Designing a minibinder against a Brevibacillus nuclease domain protein

The target is a Phage-Barnase-EndoU-ColicinE5/D-RelE like nuclease 3 domain-containing protein from Brevibacillus, and the sequence used here may be one domain of it. Its binding site spans helices, strands and loops, mixing aromatic and aliphatic side chains with many lysines and arginines.

Target sequence: MLIKEQADFGFMYSLSEESGIKIHEHAIKRYKQRVESGLNLEECVATIVKKYQEGRKEKGKDRKKRDFIEKATLSYFNDEQYIVAYKKRDYLLIATIAKNTILLEPTTGKPKIALKKEENDKKNKSPYRRNDIDRYLHQIWNK

Starting binder, 88 residues: QKLEDLLDGEVRFRQYQSSKGNLYNIFVYFFEDEEGFPVAEIFPVKVDEDGDPLKPVKDQIFIPLDPDSDHVEDLVFQEAVELVEENQ

Co-folded model of the target and the binder:
């Protein structure tokens, strides 16, 4: 019986209330897109848990610039693909599915539309802060 | 690009022209959740030819990150492009 819970962001799933392993909805999306399509939600959750448990575990790189950033645990289920897990306070969160290699497709190009004014170009070239996005989206309501 | 360099409070921005020819402004914000784990917030916004916002693609898109990746920003933007293509 599948348990759905709200995470800090989005939802996560577990196979039981007692489960110490919870799967973020993003990991489910990535697994179905990049590993195995055609699974229903319960099948996907069960399969991801099994692959995590059976996989070869490695610790992620130490990327500390902040005192409390924890390394991920990587569980490889083949030579190129691995499950990324974070140790939360009371459970293990399977956060996403990743690959060893670089993405095969390039990203998009540079922005075509500049929102900068002349006075901004010379002083502090800071394109956007998080609050600027809220202001930008509010333009939709005023049109 | 190192993940810690993305956690500076600045929003990253790219424009994307979809397979149907529609223009999108895609903003990405990198932050840490309450326990210090890295997350990206994505804002893909359909725009007109002048770049004015018409419609957000989806509300509240959050992606947990792989801190071991050296291509975090590019991977998040690629995911945003996939979302645009799925929701047009």
């Amino acid at each position: 019986m599948l348990i759905k819970e709200q995470a800090d962001f989005g939802f996560m799933y577990s196979l039981s209330e007692e489960s110490g392993i919870k799967i973020h909805e993003h990991a489910i999306k990535r697994y179905k897109q990049r590993v195995e399509s055609g699974l229903n939600l319960e099948e996907c959750v069960a399969t991801i848990v099994k692959k995590y448990q059976e996989g070869r575990k490695e610790k992620g790189k130490d990327r500390k610039k902040r005192d409390f950033i924890e390394k991920a645990t990587l569980s490889y289920f083949n030579d190129e693909q691995y499950i990324v897990a974070y140790k939360k306070r009371d459970y293990l969160l399977i956060a996403t599915i990743a690959k060893n290699t670089i993405l095969l497709e390039p990203t998009t190009g540079k922005p075509k539309i500049a929102l900068k004014k002349e006075e901004n170009d010379k002083k502090n070239k800071s394109p956007y802060r998080r609050n600027d996005i809220d202001r930008y989206l509010h333009q939709i309501w005023n049109k | 690009q190192k993940l810690e360099d993305l956690l500076d409070g600045e929003v990253r921005f790219r424009q994307y022209q979809s397979s149907k020819g529609n223009l999108y402004n895609i903003f990405v914000y990198f932050f840490e959740d309450e326990e210090g784990f890295p997350v990206a917030e994505i804002f893909p916004v359909k725009v007109d030819e002048d770049g004015d916002p018409l419609k957000p693609v989806k509300d509240q898109i959050f992606i947990p990150l792989d801190p071991d990746s050296d291509h975090v920003e590019d991977l998040v933007f690629q995911e945003a492009v996939e979302l645009v293509e799925e929701n047009q």

All structures and binding outcomes here come from computer prediction, and none is measured in the lab. Each round makes changes to the parent sequence, the best design so far, and is judged against it. Changes always refer to the binder.

Round 1 combines p.Glu41Asp and p.Gly51Glu, and the modelled interaction gets much weaker. In the parent, strand residue Glu41 forms a salt bridge with target Arg130, and the loop backbone at Gly51 hydrogen-bonds to target Tyr136. Aspartate may fall short, and glutamate may strain the loop, but the variant has no reliable bound structure to confirm either.

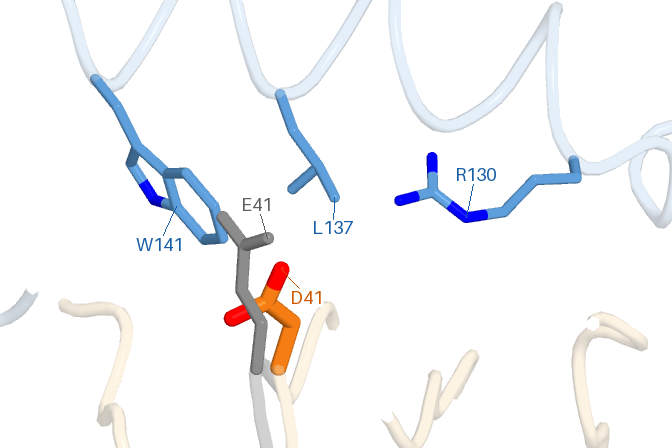
p.Glu41Asp, with the old side chain in gray, the new in orange, and target Arg130, Leu137 and Trp141 in blue. Dashes in these pictures mark polar contacts in a single prediction; the text follows the consensus of the predictions, so the two can differ.

Round 2, p.Glu35Trp with p.Glu79Leu, is predicted to be strongly deleterious. Binder loop residue Glu35 pairs with target Lys88, while binder helix residue Glu79 pairs with target Arg30 and hydrogen-bonds to target His26. Neither hydrophobic replacement can supply these bonds, which may be why no convincing complex emerges.

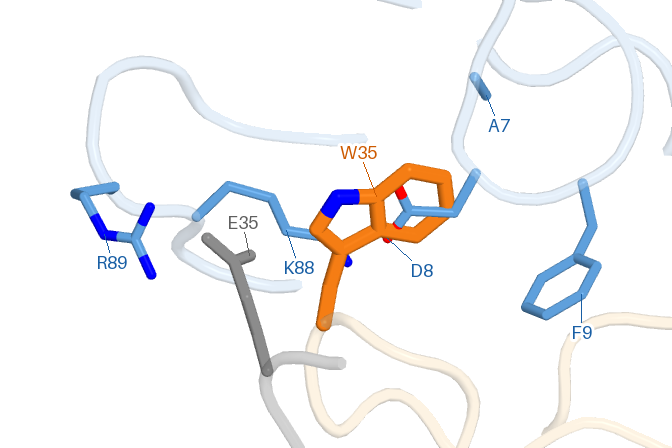
p.Glu35Trp overlaid on the parent pose, near target Asp8, Lys88 and Arg89.

In round 3, p.Pro67Trp and p.Gln78His together score far below the parent sequence. The binder's loop proline rests against target Ala72 and Tyr86, whereas its helical glutamine only grazes target Leu103. The variant's placement is uncertain, and the blame cannot be divided.

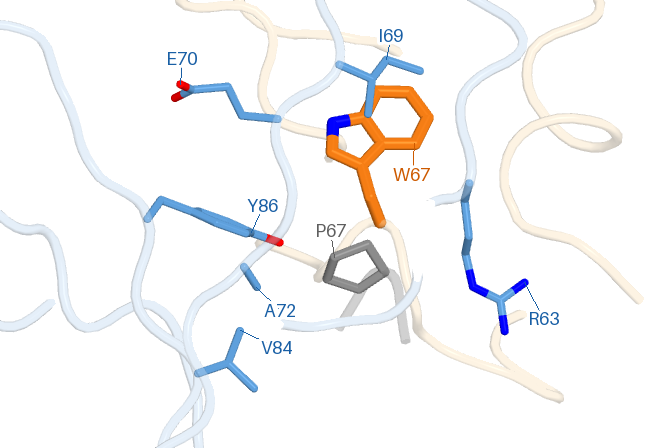
p.Pro67Trp overlaid on the parent pose, near target Arg63, Ala72 and Tyr86.

Round 4 brings p.Glu32Lys and p.Leu75Val, and the predicted effect is negative. Reversing the charge at binder strand position 32 trades a salt bridge with target Arg66 for one with target Asp67, plus contact with target Phe68. On the binder helix, valine meets target Ile102 instead of Leu103. The binder shifts and loses polar contacts with target His26 and Arg34, so the new pairing apparently comes at a cost.

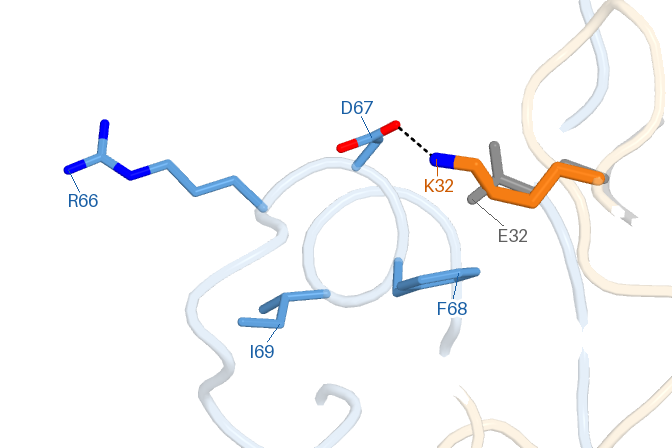
p.Glu32Lys beside target Arg66, Asp67 and Phe68.

Round 5 pairs p.Phe43Leu with p.Leu65Met and is predicted to be highly damaging. Binder strand residue Phe43 lies against target Arg130 and Ile133, and binder loop residue Leu65 bonds through its backbone to target Tyr86. Leucine lacks the flat ring that suits packing against arginine, a plausible cause, although there is no dependable structure to inspect.

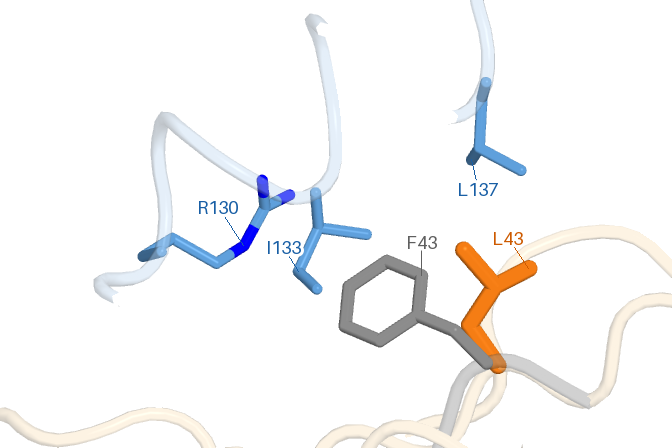
p.Phe43Leu overlaid on the parent pose, near target Arg130, Ile133 and Leu137.

Round 6, p.Asp66Glu with p.Leu83Val, is predicted to be roughly neutral, and the parent stays. Binder loop residue Asp66 hydrogen-bonds to target Tyr82 and sits against target Val84 and Ala98, all of which the longer glutamate only brushes. Binder position 83 skims target Lys29 either way. The snug aspartate fit therefore seems dispensable.

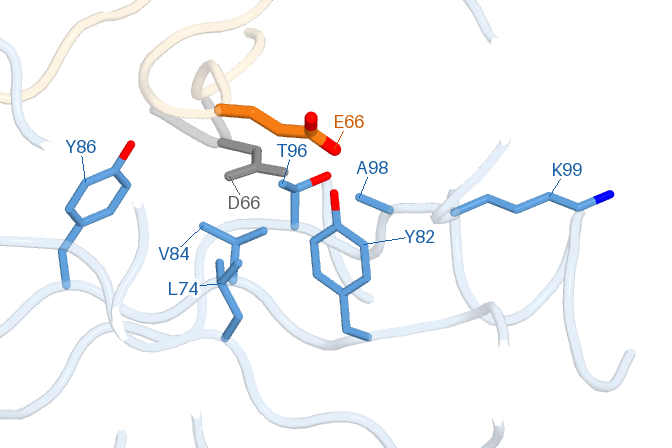
p.Asp66Glu among target Tyr82, Val84, Tyr86 and Ala98.

With p.Phe62Leu and p.Leu65Thr in round 7, the modelled interaction gets far weaker. The parent's strand residue Phe62 contacts target Phe9. Leucine gives up that aromatic pairing, and branched threonine may disturb the backbone bond to target Tyr86, but the variant cannot be placed with confidence.

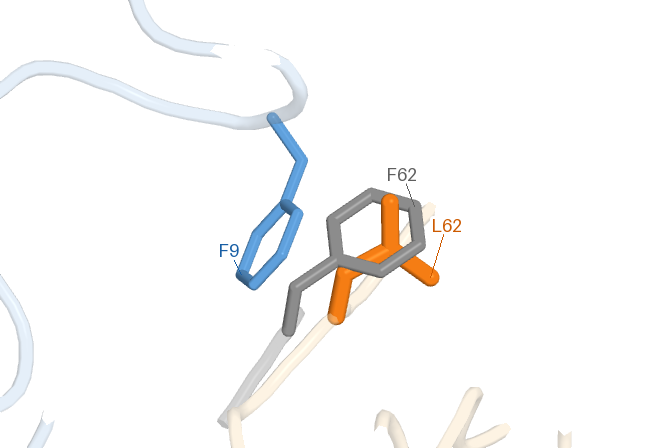
p.Phe62Leu beside target Phe9.

Round 8 introduces p.Gly36Val and p.Phe43Gln, with a strongly negative predicted effect. Binder Gly36 hardly reaches target Phe68 and Ile69, though valine could distort its strand. Glutamine puts a polar group where the ring met target Arg130 and Ile133. Either might explain the lack of a settled binding mode.

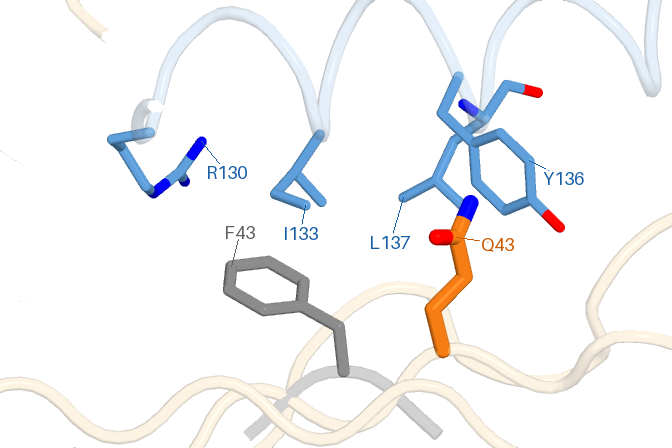
p.Phe43Gln overlaid on the parent pose, near target Arg130, Ile133 and Tyr136.

Round 9, p.Ser69Asp with p.Leu83Tyr, is predicted to be beneficial, and both changes enter the parent sequence. On the binder helix, tyrosine lies against target Lys29, which leucine only skimmed. Binder loop position 69 has no consistent partner before or after, though an acid may suit this basic site. Packing on target Leu104 appears while a hydrogen bond to target His26 disappears, and neither change can take sole credit.

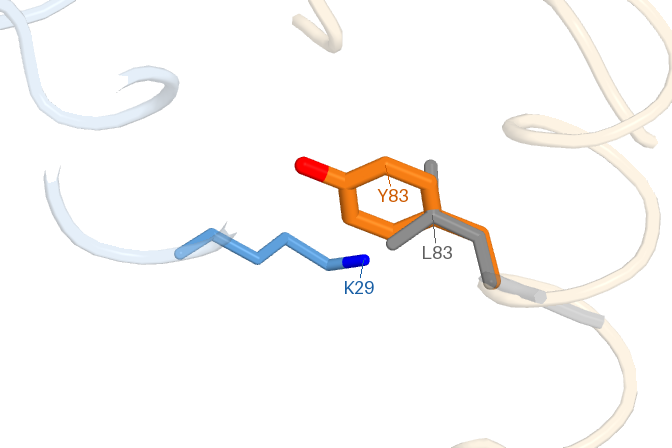
p.Leu83Tyr beside target Lys29.

In round 10, p.Phe62Ile with p.Asp69Thr scores below the new parent. Isoleucine keeps contact with target Phe9 but loses target Gly10, and threonine, like aspartate, finds no regular partner. Less ring surface, less negative charge or both could be responsible.

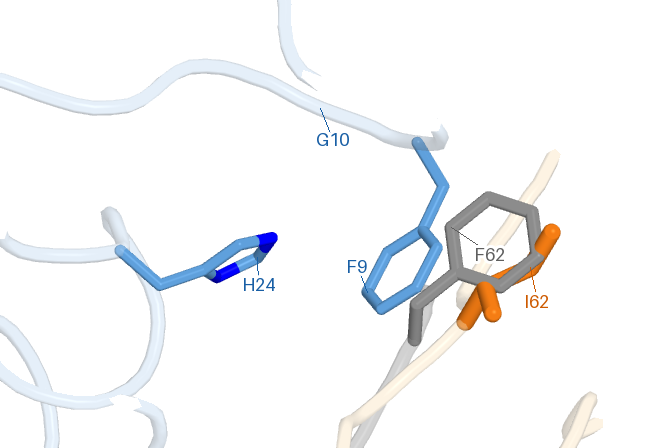
p.Phe62Ile near target Phe9, Gly10 and His24.

Round 11 makes p.Phe43Pro and p.Asp70His, which are predicted to be severely damaging. Proline removes the ring facing target Arg130 and Ile133 and generally disrupts strands. Histidine forfeits the binder loop's salt bridge to target Lys61. No trustworthy complex is available to separate these explanations.

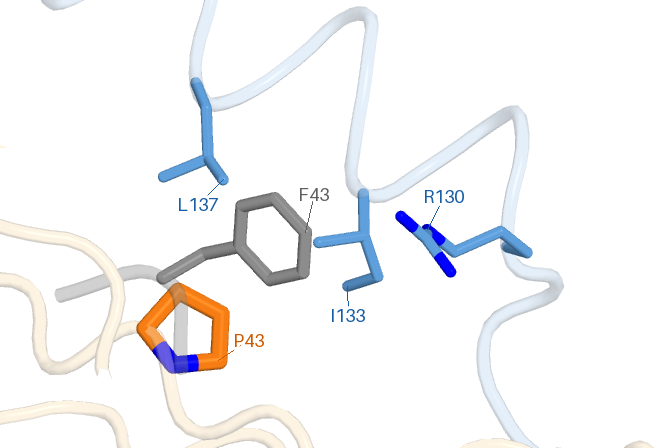
p.Phe43Pro near target Arg130, Ile133 and Leu137.

For round 12, p.Glu10Gln with p.Phe37Glu, the predicted effect is sharply negative. In the parent, loop residue Glu10 lies against target Arg129, and strand residue Phe37 against target Tyr86 and Lys88. The variant's arrangement is unresolved, but neutralizing an acid near arginine and placing a charge in a packing position could both hurt.

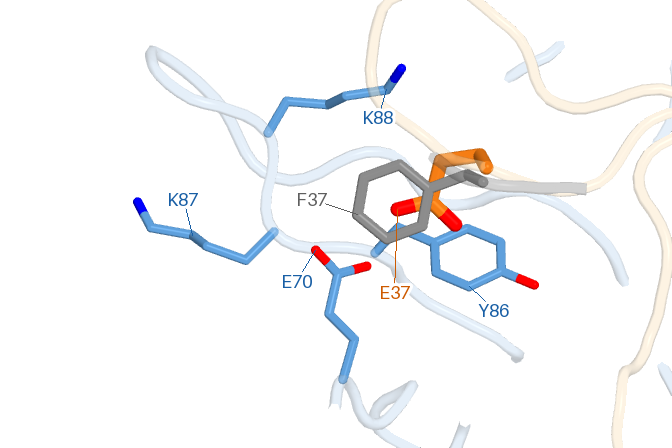
p.Phe37Glu overlaid on the parent pose, near target Glu70, Tyr86 and Lys88.

Round 13 joins p.Asp33Tyr to p.Ile63Arg and scores far below the parent sequence. On the binder strands, Asp33 forms a salt bridge with target Lys88 and touches target Phe9, while Ile63 meets target His26. Losing an acid and adding a base probably suits this surface poorly, though no clear bound structure results.

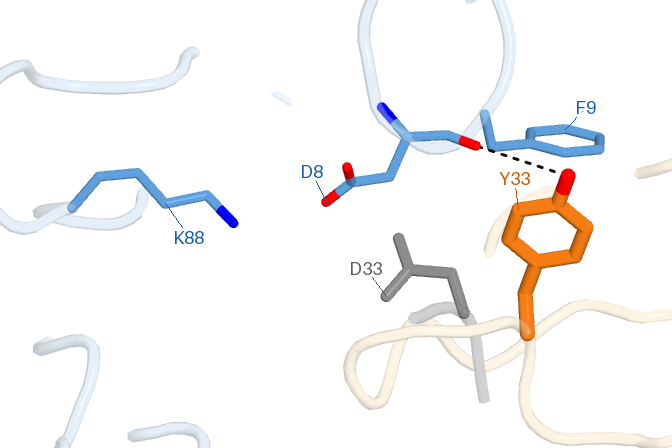
p.Asp33Tyr beside target Asp8, Phe9 and Lys88.

With p.Phe37Met and p.Leu54Ile in round 14, the modelled interaction gets stronger, and both are carried forward. Methionine retains the packing on target Tyr86 and Lys88 and also reaches target Leu93, perhaps because its flexible chain fits where a ring cannot. Binder strand position 54 stays at the fringe of target Ile140. The contacts point toward methionine, but its effect is not isolated.

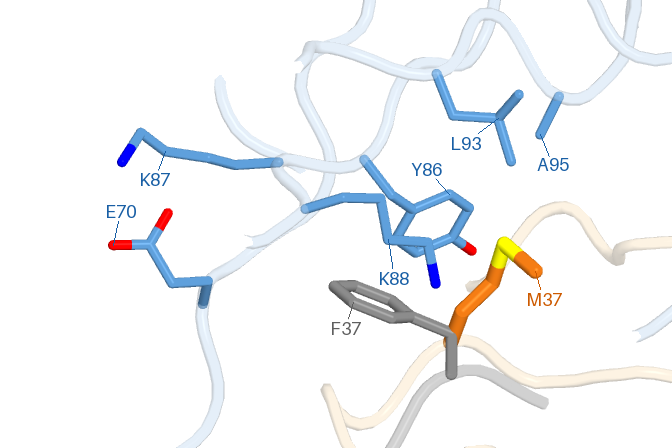
p.Phe37Met among target Tyr86, Lys88 and Leu93.

Round 15, p.Phe27Leu with p.Pro64Thr, is predicted to be highly deleterious. At binder strand position 27, leucine keeps target Ile133 and Tyr136 but loses target Tyr128. Threonine still packs against target His24 and Ala95, and adds hydrogen bonds to target His26 and the Ala95 backbone. These bonds apparently fail to repay the loss of aromatic packing, proline rigidity or both.

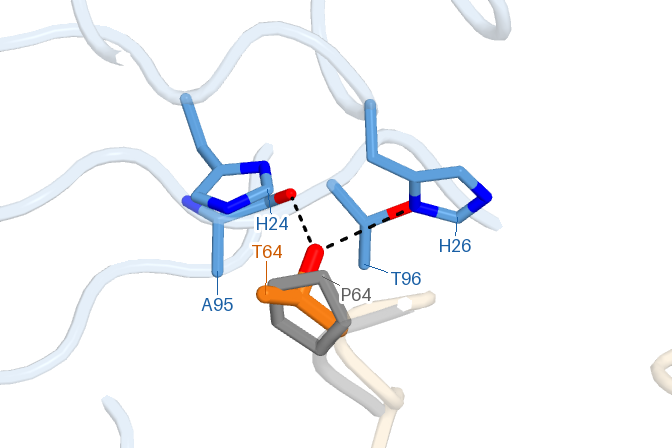
p.Pro64Thr among target His24, His26 and Ala95.

Round 16 combines p.Glu49Asp and p.Pro67Trp, is predicted to be advantageous, and becomes the parent sequence. Binder loop position 49 has no lasting contact in either form. Tryptophan lies against target Arg63, where proline met target Ala72, plausibly giving a favorable cation–aromatic contact. The same tryptophan appears in round 3, so that loss may reflect p.Gln78His or the earlier sequence background.

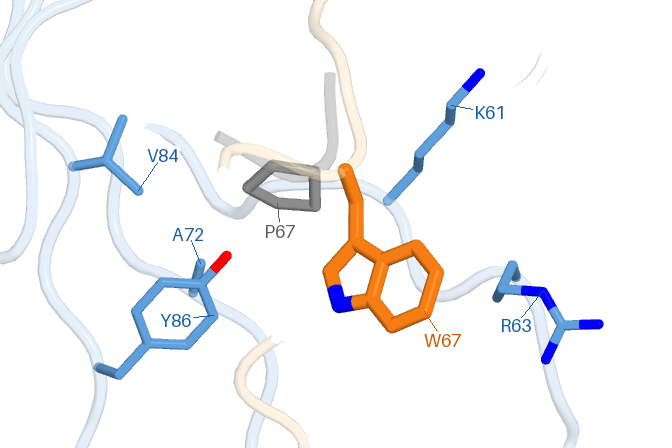
p.Pro67Trp near target Arg63, Ala72 and Tyr86.

In round 17, p.Gly51Pro and p.Phe62Glu make the modelled interaction much weaker. Proline may reshape the binder loop that bonds to target Tyr136, and glutamate is a poor partner for target Phe9. Both readings rest on the parent, since the variant does not dock convincingly.

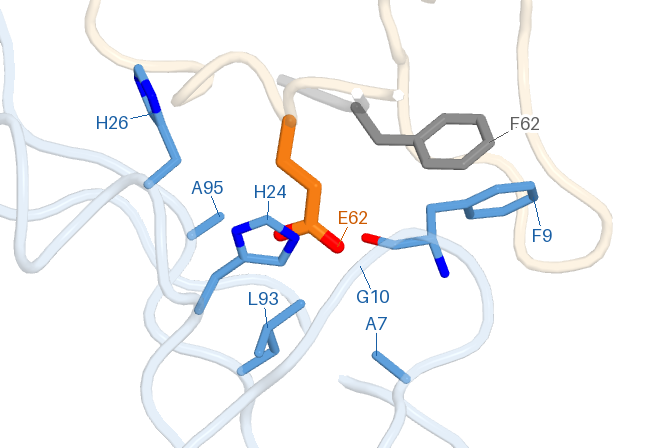
p.Phe62Glu overlaid on the parent pose, near target Phe9, Gly10 and His24.

Round 18, p.Trp67Glu with p.Tyr83Leu, scores below the parent sequence. Glutamate keeps contact with target Arg63, adds a salt bridge to it, and hydrogen-bonds to target Ala72 and Tyr86. Binder position 83 now only grazes target Lys29 with either side chain. Binder Glu4 loses its own bridge to target Arg63, so the new pairing may merely replace an existing one.

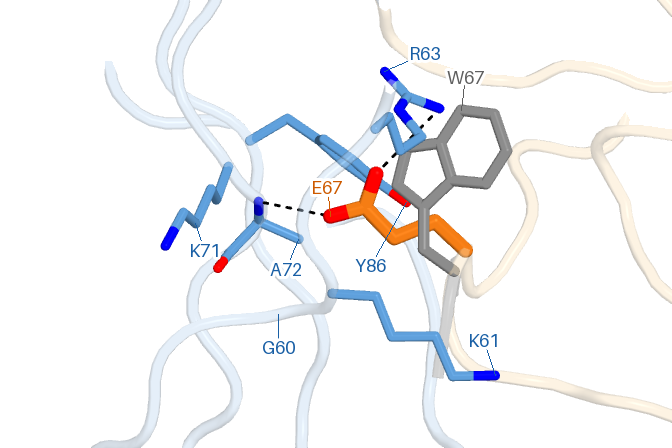
p.Trp67Glu near target Arg63, Ala72 and Tyr86.

Round 19 tests p.Trp67Ile and p.Glu79Ala, and the predicted effect is strongly negative. Isoleucine meets target Phe68 instead of Arg63, and alanine cannot keep the salt bridge to target Arg30. The binder shifts and its Glu32 parts from target Arg66, suggesting that one or both replaced residues help set its orientation.

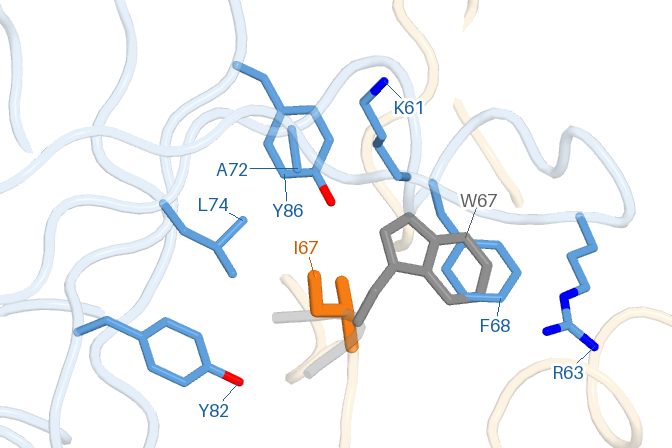
p.Trp67Ile near target Arg63, Phe68 and Ala72.

The best design is that of round 16, which is predicted to score far above the start. It carries p.Phe37Met, p.Glu49Asp, p.Leu54Ile, p.Pro67Trp, p.Ser69Asp and p.Leu83Tyr.

Final binder: QKLEDLLDGEVRFRQYQSSKGNLYNIFVYFFEDEEGMPVAEIFPVKVDDDGDPIKPVKDQIFIPLDWDDDHVEDLVFQEAVEYVEENQ

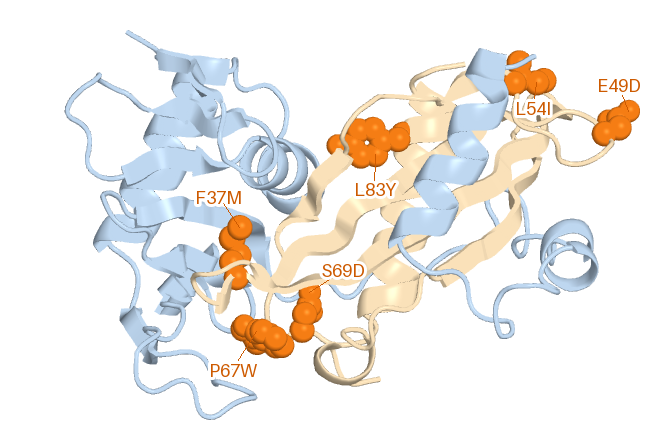
The final complex, with the target in pale blue, the binder in pale orange and side chains that differ from the start as orange spheres.

Since the changes come in pairs, the needs of single positions remain inferences. The predictions favor aromatic residues on the binder strands: Phe27 against target Tyr128, Ile133 and Tyr136, Phe43 against target Arg130 and Ile133, and Phe62 against target Phe9. They also favor a flexible hydrophobic chain at binder position 37, reaching target Leu93, and, in the final background, tryptophan at 67 against target Arg63. Binder Asp69 and Tyr83 help as a pair, though neither keeps a close contact in the final model.

Around this packing, the predictions favor acids facing the target's bases: binder Glu32 with target Arg66, binder Asp33 and Glu35 with target Lys88, binder Glu41 with target Arg130, and binder Glu79 with target Arg30. They also support keeping binder Gly51 and Pro64, possibly for backbone shape. They disfavor replacing the rings at binder positions 27, 43 and 62, removing or reversing paired acids, and putting charges into packing positions, and extra hydrogen bonds alone do not ensure a stronger modelled interaction.